The target is a DinB-like domain-containing protein from Paenibacillaceae.

Target sequence: MEYGMVNVLDRHLEPVLVMLEQLVEVCPEDIWLDRRRNYWKHVLHAITGIAFWMRQQDETFQLPDFGNGISPDFEDESTASPTMAEVTGYIRQMKDKAVGFLKQLDDSGLLAASAVYPPMTQADVVIMQIRHIQHHIGYCNHILSESGHHTVLWQG

Starting nanobody, numbered sequentially along the chain: QVQLQESGGGLVQAGGSLRLSCAASGHTSSISAVGWFRQAPGKEREFVGAILWRDDSTSYADSVKDRFTISRDNAKNTVYLEMNNLKPEDTAVYYCAASEFAGVPSKYSFMYEYWGQGTQVTVSS

Predicted starting complex, target first:
């Protein structure tokens, strides 16, 4: 699988996962805790797409559980915030999940229907995660830039 | 961003009908799905139904299936919830929510970035 389309897709997915982890690492604490900006919710929303779409056979979807009434819902203005370390840990868990998902595919398997939403192929699912994660990286980088902080740089 | 405004709530007798509207403004070209949720006093917020922009596919909670219909008007950036054969247990504040990057008409409130302020529906017996 070193030269197949699965490897091409992995080479584009890995950089956005690296950038997402970097968004947590560089975020100032006051930005992280600012409930009006929803910075960590955007990070978590982006990475949870991996959990939802890249499931193993017969796996049920589960939201991350950080305990103590932490809610990822954008509407929940009263939620406590997870720690940066907790979110980084979840991102790393989801990177491992994405690797496992891709390893069970070959190029013909990319054309198979998604078990989550059959009108999409497995290739659609992977490309959608790349687009989804990059979208929220852009949102978080805007928050950093608007606040006078350095953004996370493009990973080639 | 996207701003959402619900309208059409009110008081209705059991067995009656109401149509709620969710008007979207702002960066509406980024909307990929709209969901309806409701919350009765003392209860957790619950999913009602959702519509996906890509293909107009819908999903509904079992408790409202066959009674409620979601539709949209692309020209007006408006989503409708038509509620028929209303029951007292349908009494709640109804919220619309929008997602910029949904792949399915999701029942999970977490998937929606933008929320309206809600409209009250009261069904009298």
């Amino acid at each position: 699988m070193e030269y197949g389309m699965v490897n091409v897709l992995d080479r584009h997915l890995e950089p956005v996962l690296v950038m997402l982890e970097q968004l947590v690492e560089v975020c100032p604490e006051d930005i992280w805790l600012d409930r009006r900006r929803n910075y960590w919710k955007h990070v978590l929303h982006a990475i949870t797409g991996i959990a939802f779409w890249m499931r193993q056979q017969d796996e049920t979807f589960q939201l991350p559980d950080f305990g103590n009434g932490i809610s990822p819902d954008f509407e929940d203005e009263s939620t406590a915030s997870p720690t940066m370390a907790e979110v980084t840990g979840y991102i790393r868990q989801m990177k491992d999940k994405a690797v496992g998902f891709l390893k069970q595919l070959d190029d013909s398997g990319l054309l198979a229907a998604s078990a989550v939403y059959p009108p999409m192929t497995q290739a659609d699912v992977v490309i959608m995660q790349i687009r989804h994660i990059q979208h929220h990286i852009g949102y978080c980088n805007h928050i950093l830039s608007e606040s006078g902080h350095h953004t996370v740089l493009w990973q080639g | 961003q996207v701003q959402l405004q619900e309208s059409g709530g009110g008081l209705v007798q059991a067995g009656g009908s109401l149509r709620l509207s969710c008007a979207a403004s702002g960066h509406t070209s980024s909307i990929s799905a709209v969901g309806w949720f409701r919350q009765a006093p003392g209860k957790e917020r619950e999913f009602v139904g959702a519509i996906l922009w890509r293909d107009d596919s819908t999903s509904y909670a079992d408790s409202v299936k066959d009674r409620f219909t979601i539709s949209r008007d692309n020209a007006k950036n408006t989503v409708y919830l038509e509620m028929n054969n209303l029951k007292p247990e349908d009494t709640a504040v109804y919220y619309c929510a929008a997602s910029e990057f949904a792949g399915v008409p999701s029942k999970y409130s977490f998937m929606y970035e933008y929320w309206g302020q809600g409209t009250q529906v009261t069904v009298s017996s």

All structures and effects described here come from computer predictions of the binding interface, not from measurements.

## Mutant 1

What is the verdict on R54→E + Y112→V? Very unfavourable, with much weaker predicted binding than the starting design. The binder's R54, in CDR2, only grazes target M120, and Y112, in CDR3, only grazes target F74. The mutant reverses a charge and removes an aromatic ring, and it cannot be placed reliably on the target. Such faint contacts do not explain so large a loss.

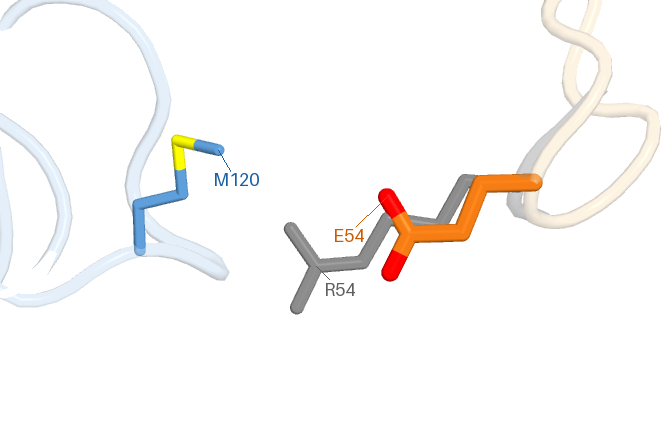
R54→E near target M120, overlaid on the earlier design's pose, with the old side chain gray, the new one orange and the target blue. Throughout, dashed lines are the polar contacts of just the one model drawn; the text goes by what most predictions agree on, which may be fewer bonds.

## Mutant 2

Does G103→S + F110→I + E113→I weaken or strengthen binding? It is predicted to weaken it greatly. In the binder's CDR3, G103 brushes target W53, Y117 and M128. F110 rests against target T48, L63 and P72, with a backbone hydrogen bond to D73, while E113 hydrogen-bonds to target H45 and touches F74. Isoleucine supplies neither a flat ring nor a side-chain hydrogen bond, but with no dependable model of the complex, the blame cannot be divided.

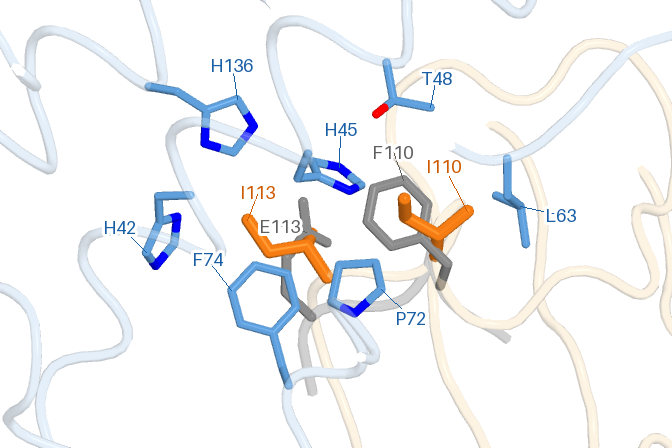
F110→I and E113→I, with target H45, T48, L63, P72 and F74.

## Mutant 3

Assume S57→W + F110→H is introduced. Is binding predicted to drop? Yes, sharply, and the binder's position becomes uncertain. S57 in CDR2 hydrogen-bonds to target Y117, and tryptophan replaces its small hydroxyl group with a bulky ring system. Histidine keeps a ring at 110 but brings polar nitrogens to the largely nonpolar surface of target L63 and P72. Either change could be responsible.

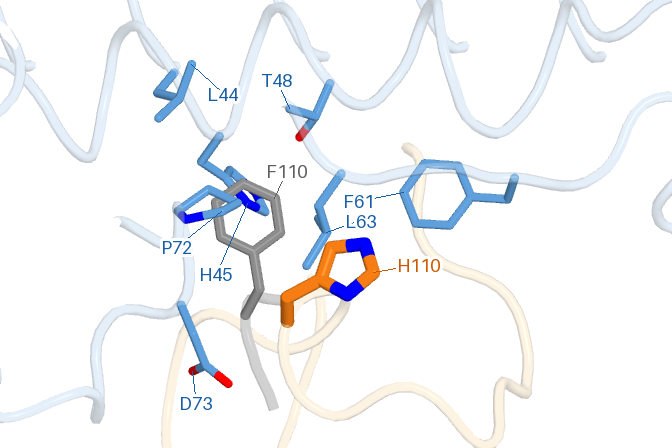
F110→H among target T48, F61, L63, P72 and D73.

## Mutant 4

Is F101→W + F110→W a good or a bad idea for binding? A bad one, as predicted affinity falls. The binder's F101, in CDR3, lies against target M128, R131 and H132, on a different patch from F110. Both mutations enlarge a ring that already makes contact, and no trustworthy pose results. Crowding is possible at either site, so the starting design remains the best design so far.

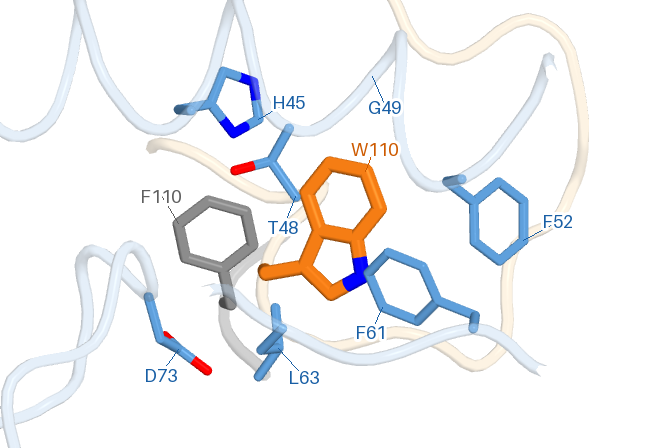
F110→W beside target H45, T48, F52, F61 and L63.

## Mutant 5

What is the verdict on G103→F + F110→W? Favourable: predicted binding improves. Where glycine barely reached the target, F103 packs against target M120 and M128, whose flexible, nonpolar side chains suit a ring. W110 keeps target T48 and L63, gives up P72 and adds H45, F52 and F61, and its backbone hydrogen bond moves from D73 to H45.

Elsewhere, the binder's E100 gains a hydrogen bond to target Y139, D55 loses its bond to target Y117, and V104 and Y108 lose some packing. Broader nonpolar contact plausibly outweighs the losses, though neither mutation can take sole credit. F110→W also appears in mutant 4, so its effect evidently depends on its partner, or F101→W causes that loss. Both mutations are carried forward in the new best design so far.

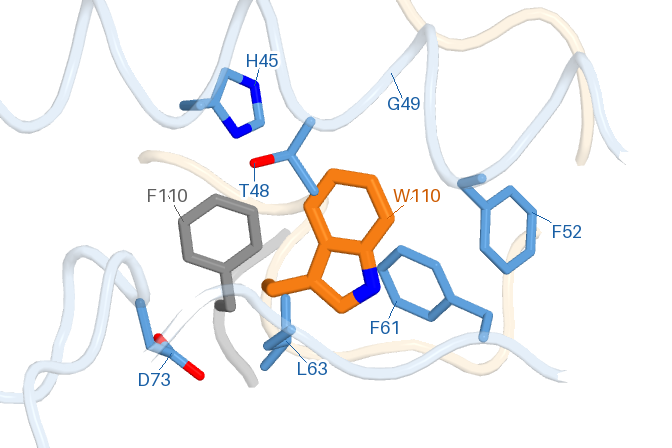
F110→W with target H45, T48, G49, F52, F61 and L63.

## Mutant 6

Does W110→H weaken or strengthen binding? It weakens predicted binding severely, leaving no reliable binding mode. The binder's W110 spans target H45, T48, F52, F61 and L63. Histidine is smaller and more polar, and probably cannot cover this mostly hydrophobic patch. Because the mutation stands alone, the loss belongs to position 110.

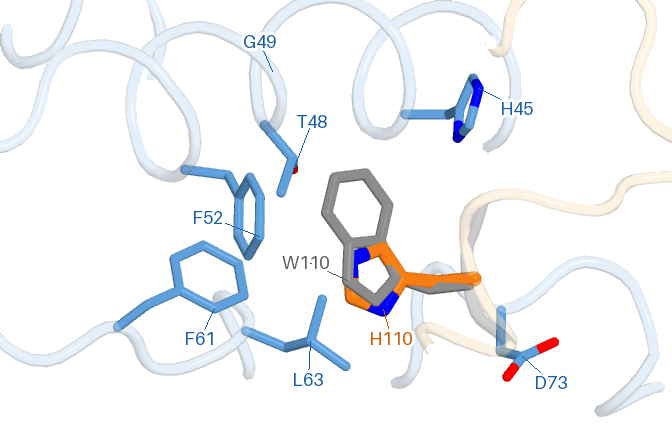
W110→H overlaid on the earlier design's pose, with target H45, T48, F52, F61 and L63.

## Mutant 7

Suppose M111→N is introduced. Is binding predicted to drop? Yes, steeply. The binder's M111, in CDR3, nestles against the rings of target F52 and W53. Asparagine is shorter, and its amide prefers water or a hydrogen-bonding partner. The mutant has no convincing pose, which suggests that this aromatic surface needs a nonpolar neighbour.

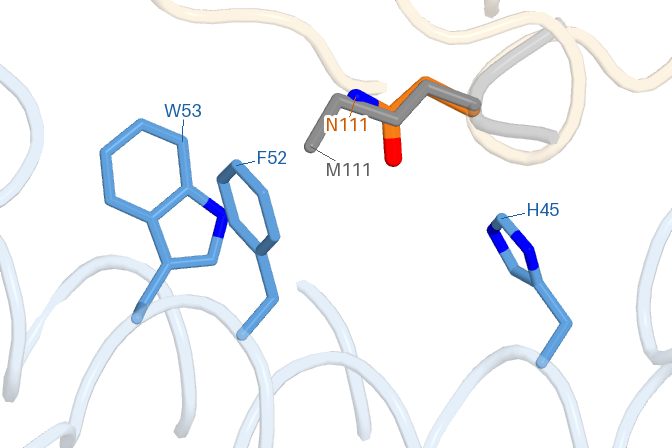
M111→N near target H45, F52 and W53.

## Mutant 8

Is E100→Y + S109→Y + E113→A a good or a bad idea? A very bad one for predicted affinity. The binder's E100 hydrogen-bonds to target H135 and Y139, S109 hydrogen-bonds to target D73, and E113 now just packs against target F74. The tyrosines put large rings where smaller polar groups have partners, and alanine shortens the reach toward F74. The resulting complex is too uncertain to show which matters most.

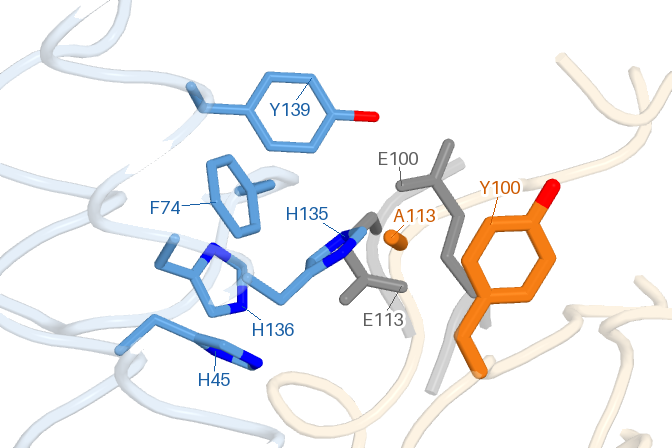
E100→Y and E113→A, with target H45, F74, H135, H136 and Y139.

## Mutant 9

What is the verdict on F103→K + W110→F + M111→F? Strongly unfavourable, with far weaker predicted binding and no settled pose. Lysine puts a charge where the binder's F103 meets target M120 and M128. The ring at 110 shrinks, and a rigid ring replaces the pliable M111 against target F52 and W53. The starting design accommodates F110, so the other mutations are plausible suspects, though neither is tested alone.

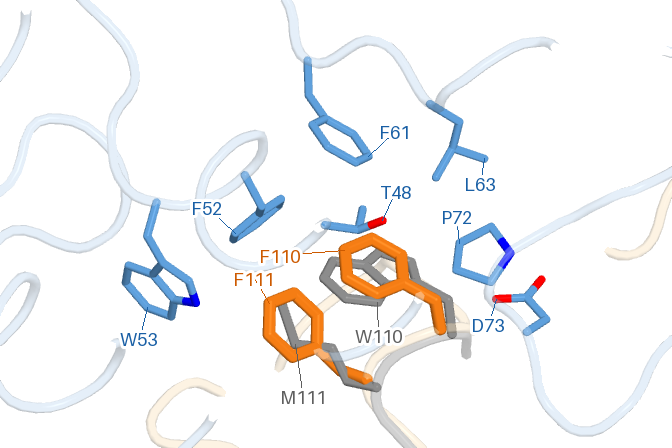
W110→F and M111→F, with target T48, F52, W53, F61 and L63.

## Mutant 10

Does F101→Y + S109→T + E113→Q weaken or strengthen binding? The prediction is a large weakening. Each change looks mild: a hydroxyl on the binder ring touching target H132, a methyl on the residue bonded to target D73, and an amide for the acid beside target F74. Yet the mutant cannot be positioned with confidence, and the old contacts offer no clear reason.

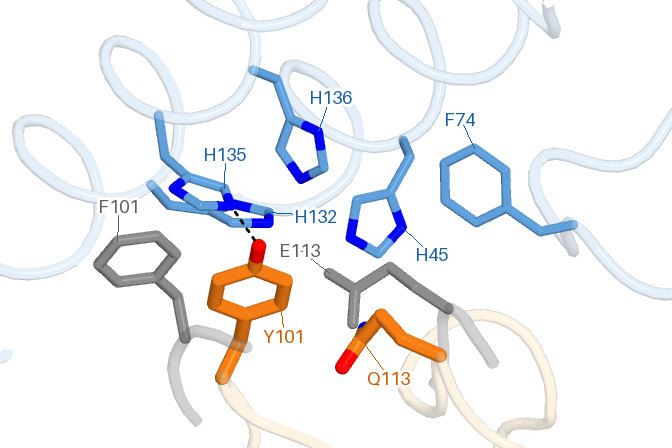
F101→Y and E113→Q near target H45, F74, H132, H135 and H136.

## Mutant 11

Assume F103→A + W110→F is introduced. Is binding predicted to drop? Yes, it is. The binder's A103 still reaches target M120 and M128 and adds W53, so a large ring is not needed to touch that patch. F110 keeps the backbone hydrogen bond to target H45 and the contacts with F61 and L63, but no longer packs on H45, T48 or F52. The binder's M111 also loses target F52, and E100 loses its packing on target Y139. The smaller ring at 110 is the likelier cause, although the mutations come together.

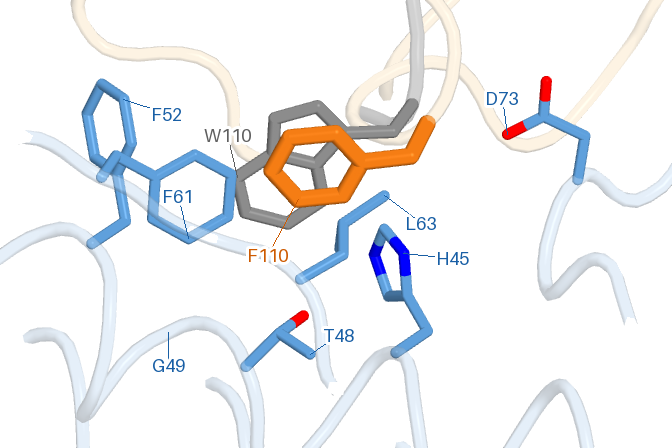
W110→F with target H45, T48, F52, F61 and L63.

## Mutant 12

Is F103→P + V104→Y + E113→F a good or a bad idea? A very good one, as predicted affinity rises greatly. Where the binder's E113 touched only target F74, F113 packs against N38, K41, H42, H45, F74 and H136. A phenyl ring can lie against histidine rings and the hydrocarbon part of lysine, which may explain the fit.

P103 keeps target M120 and M128, adds W53 and may stiffen CDR3. Y104 meets target W53 and Y117, as valine did, but offers them an aromatic face. The binder's W110 also gains target G49. The contacts change most at 113, but the gain belongs to the mutations as a set, and all are carried forward in the new best design so far.

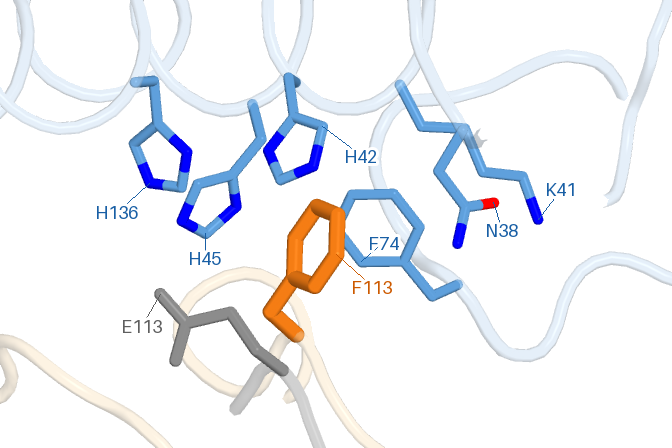
E113→F among target N38, K41, H42, H45, F74 and H136.

## Mutant 13

What is the verdict on Y104→K? Very unfavourable, with much weaker predicted binding. The binder's Y104 touches both target W53 and Y117, whereas K104 keeps only Y117. A new contact between the binder's P103 and target Y117 does not compensate. Valine and tyrosine both reach W53, so this site appears to prefer an uncharged packing surface to a flexible, charged chain.

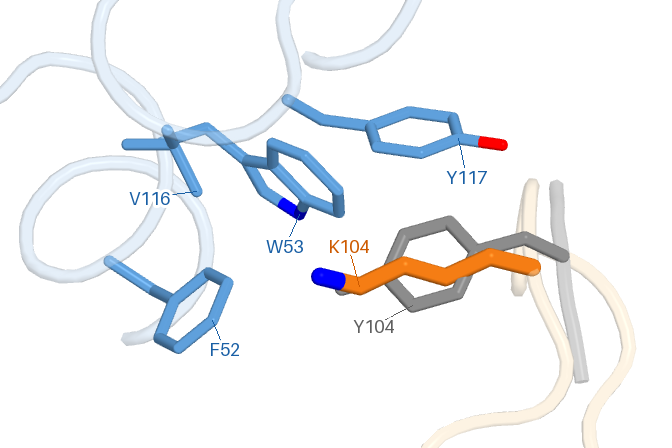
Y104→K beside target F52, W53, V116 and Y117.

## Mutant 14

Does F101→H + Y104→W + Y112→D weaken or strengthen binding? It is expected to weaken it greatly, and no credible pose emerges. The binder's ring against target H132 becomes more polar, the ring against target W53 and Y117 grows, and an acid replaces the tyrosine skimming target F74. As in mutant 1, replacing Y112 accompanies a large loss. It might support the CDR3 loop, but it is never changed alone.

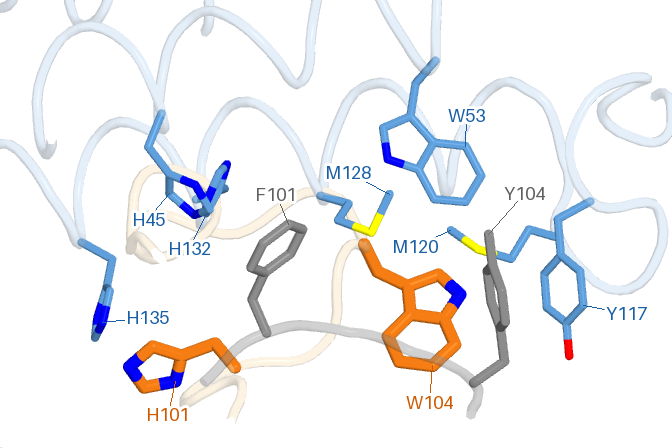
Y104→W and F101→H overlaid on the earlier design's pose, with target W53, Y117, M128, H132 and H135.

## Mutant 15

Suppose Y114→H is introduced. Is binding predicted to drop? No, it is predicted to stay about level. The binder's Y114, at the end of CDR3, hydrogen-bonds to target Y139, which the shorter histidine hardly reaches. That bond seems to contribute little, perhaps because water can replace it. The best design so far keeps Y114.

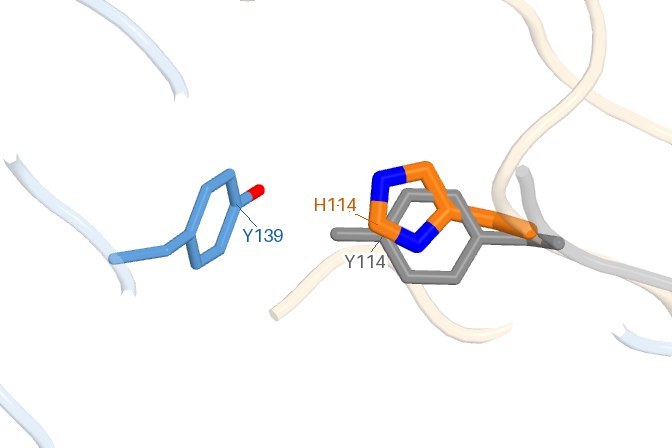
Y114→H next to target Y139.

## Mutant 16

Is S99→A a good or a bad idea? A good one, as predicted affinity rises. Neither serine nor alanine at this binder position, at the base of CDR3, makes lasting contact with the target, and the binder's P103 even loses target M128. The contacts do not explain the gain, though removing the hydroxyl might help the loop settle. The mutation is kept.

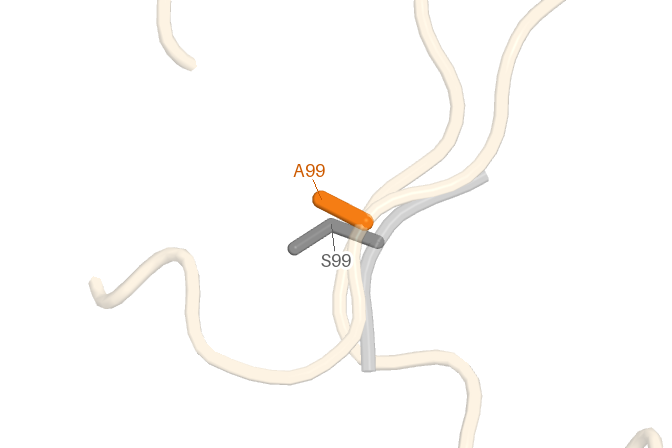
S99→A, with no target residue close enough to be drawn.

## The resulting design

The best design overall is mutant 16, which carries S99→A + G103→P + V104→Y + F110→W + E113→F. Its interface is modelled with confidence, and its predicted binding is far better than that of the starting nanobody.

Final sequence: QVQLQESGGGLVQAGGSLRLSCAASGHTSSISAVGWFRQAPGKEREFVGAILWRDDSTSYADSVKDRFTISRDNAKNTVYLEMNNLKPEDTAVYYCAAAEFAPYPSKYSWMYFYWGQGTQVTVSS

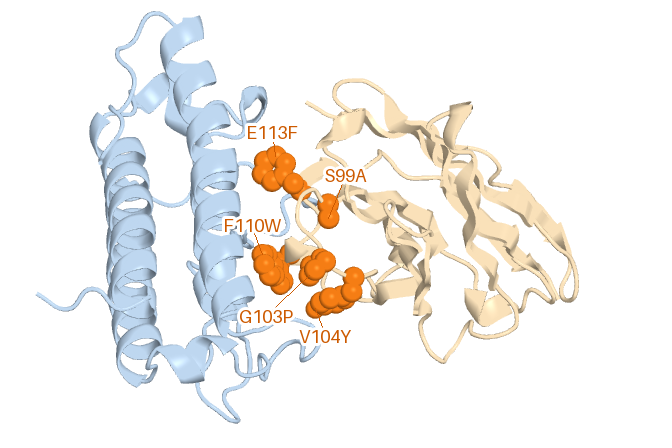
The final complex, with the target pale blue, the binder pale orange and the side chains that differ from the start as orange spheres.

## What this target wants

The predictions favour a CDR3 that lays nonpolar and aromatic side chains across the target's helices and neighbouring loops. At binder position 110, they favour tryptophan, covering target H45, T48, G49, F52, F61 and L63. They also favour methionine at 111 against target F52 and W53, and an uncharged side chain such as tyrosine at 104 against target W53 and Y117. Phenylalanine at 113, among target K41, H42, H45, F74 and H136, and compact proline at 103, against target W53 and M120, are supported in combination with Y104. Alanine at 99 seems to help indirectly.

Around this core, the favoured design keeps E100 bonded to target H135 and Y139, S109 bonded to target D73, and F101 against target R131, H132 and H135. Every mutant altering these residues has weaker predicted binding, though always with other mutations present. In the framework, the binder's R45 forms salt bridges with target D73 and E75, and W115 packs against E75. Position 114 tolerates histidine.

The clearest things to avoid, according to the predictions, are histidine at 110, asparagine at 111 and lysine at 104. Each puts a polar or charged group against the target's aromatic surface, and each alone causes a large predicted loss.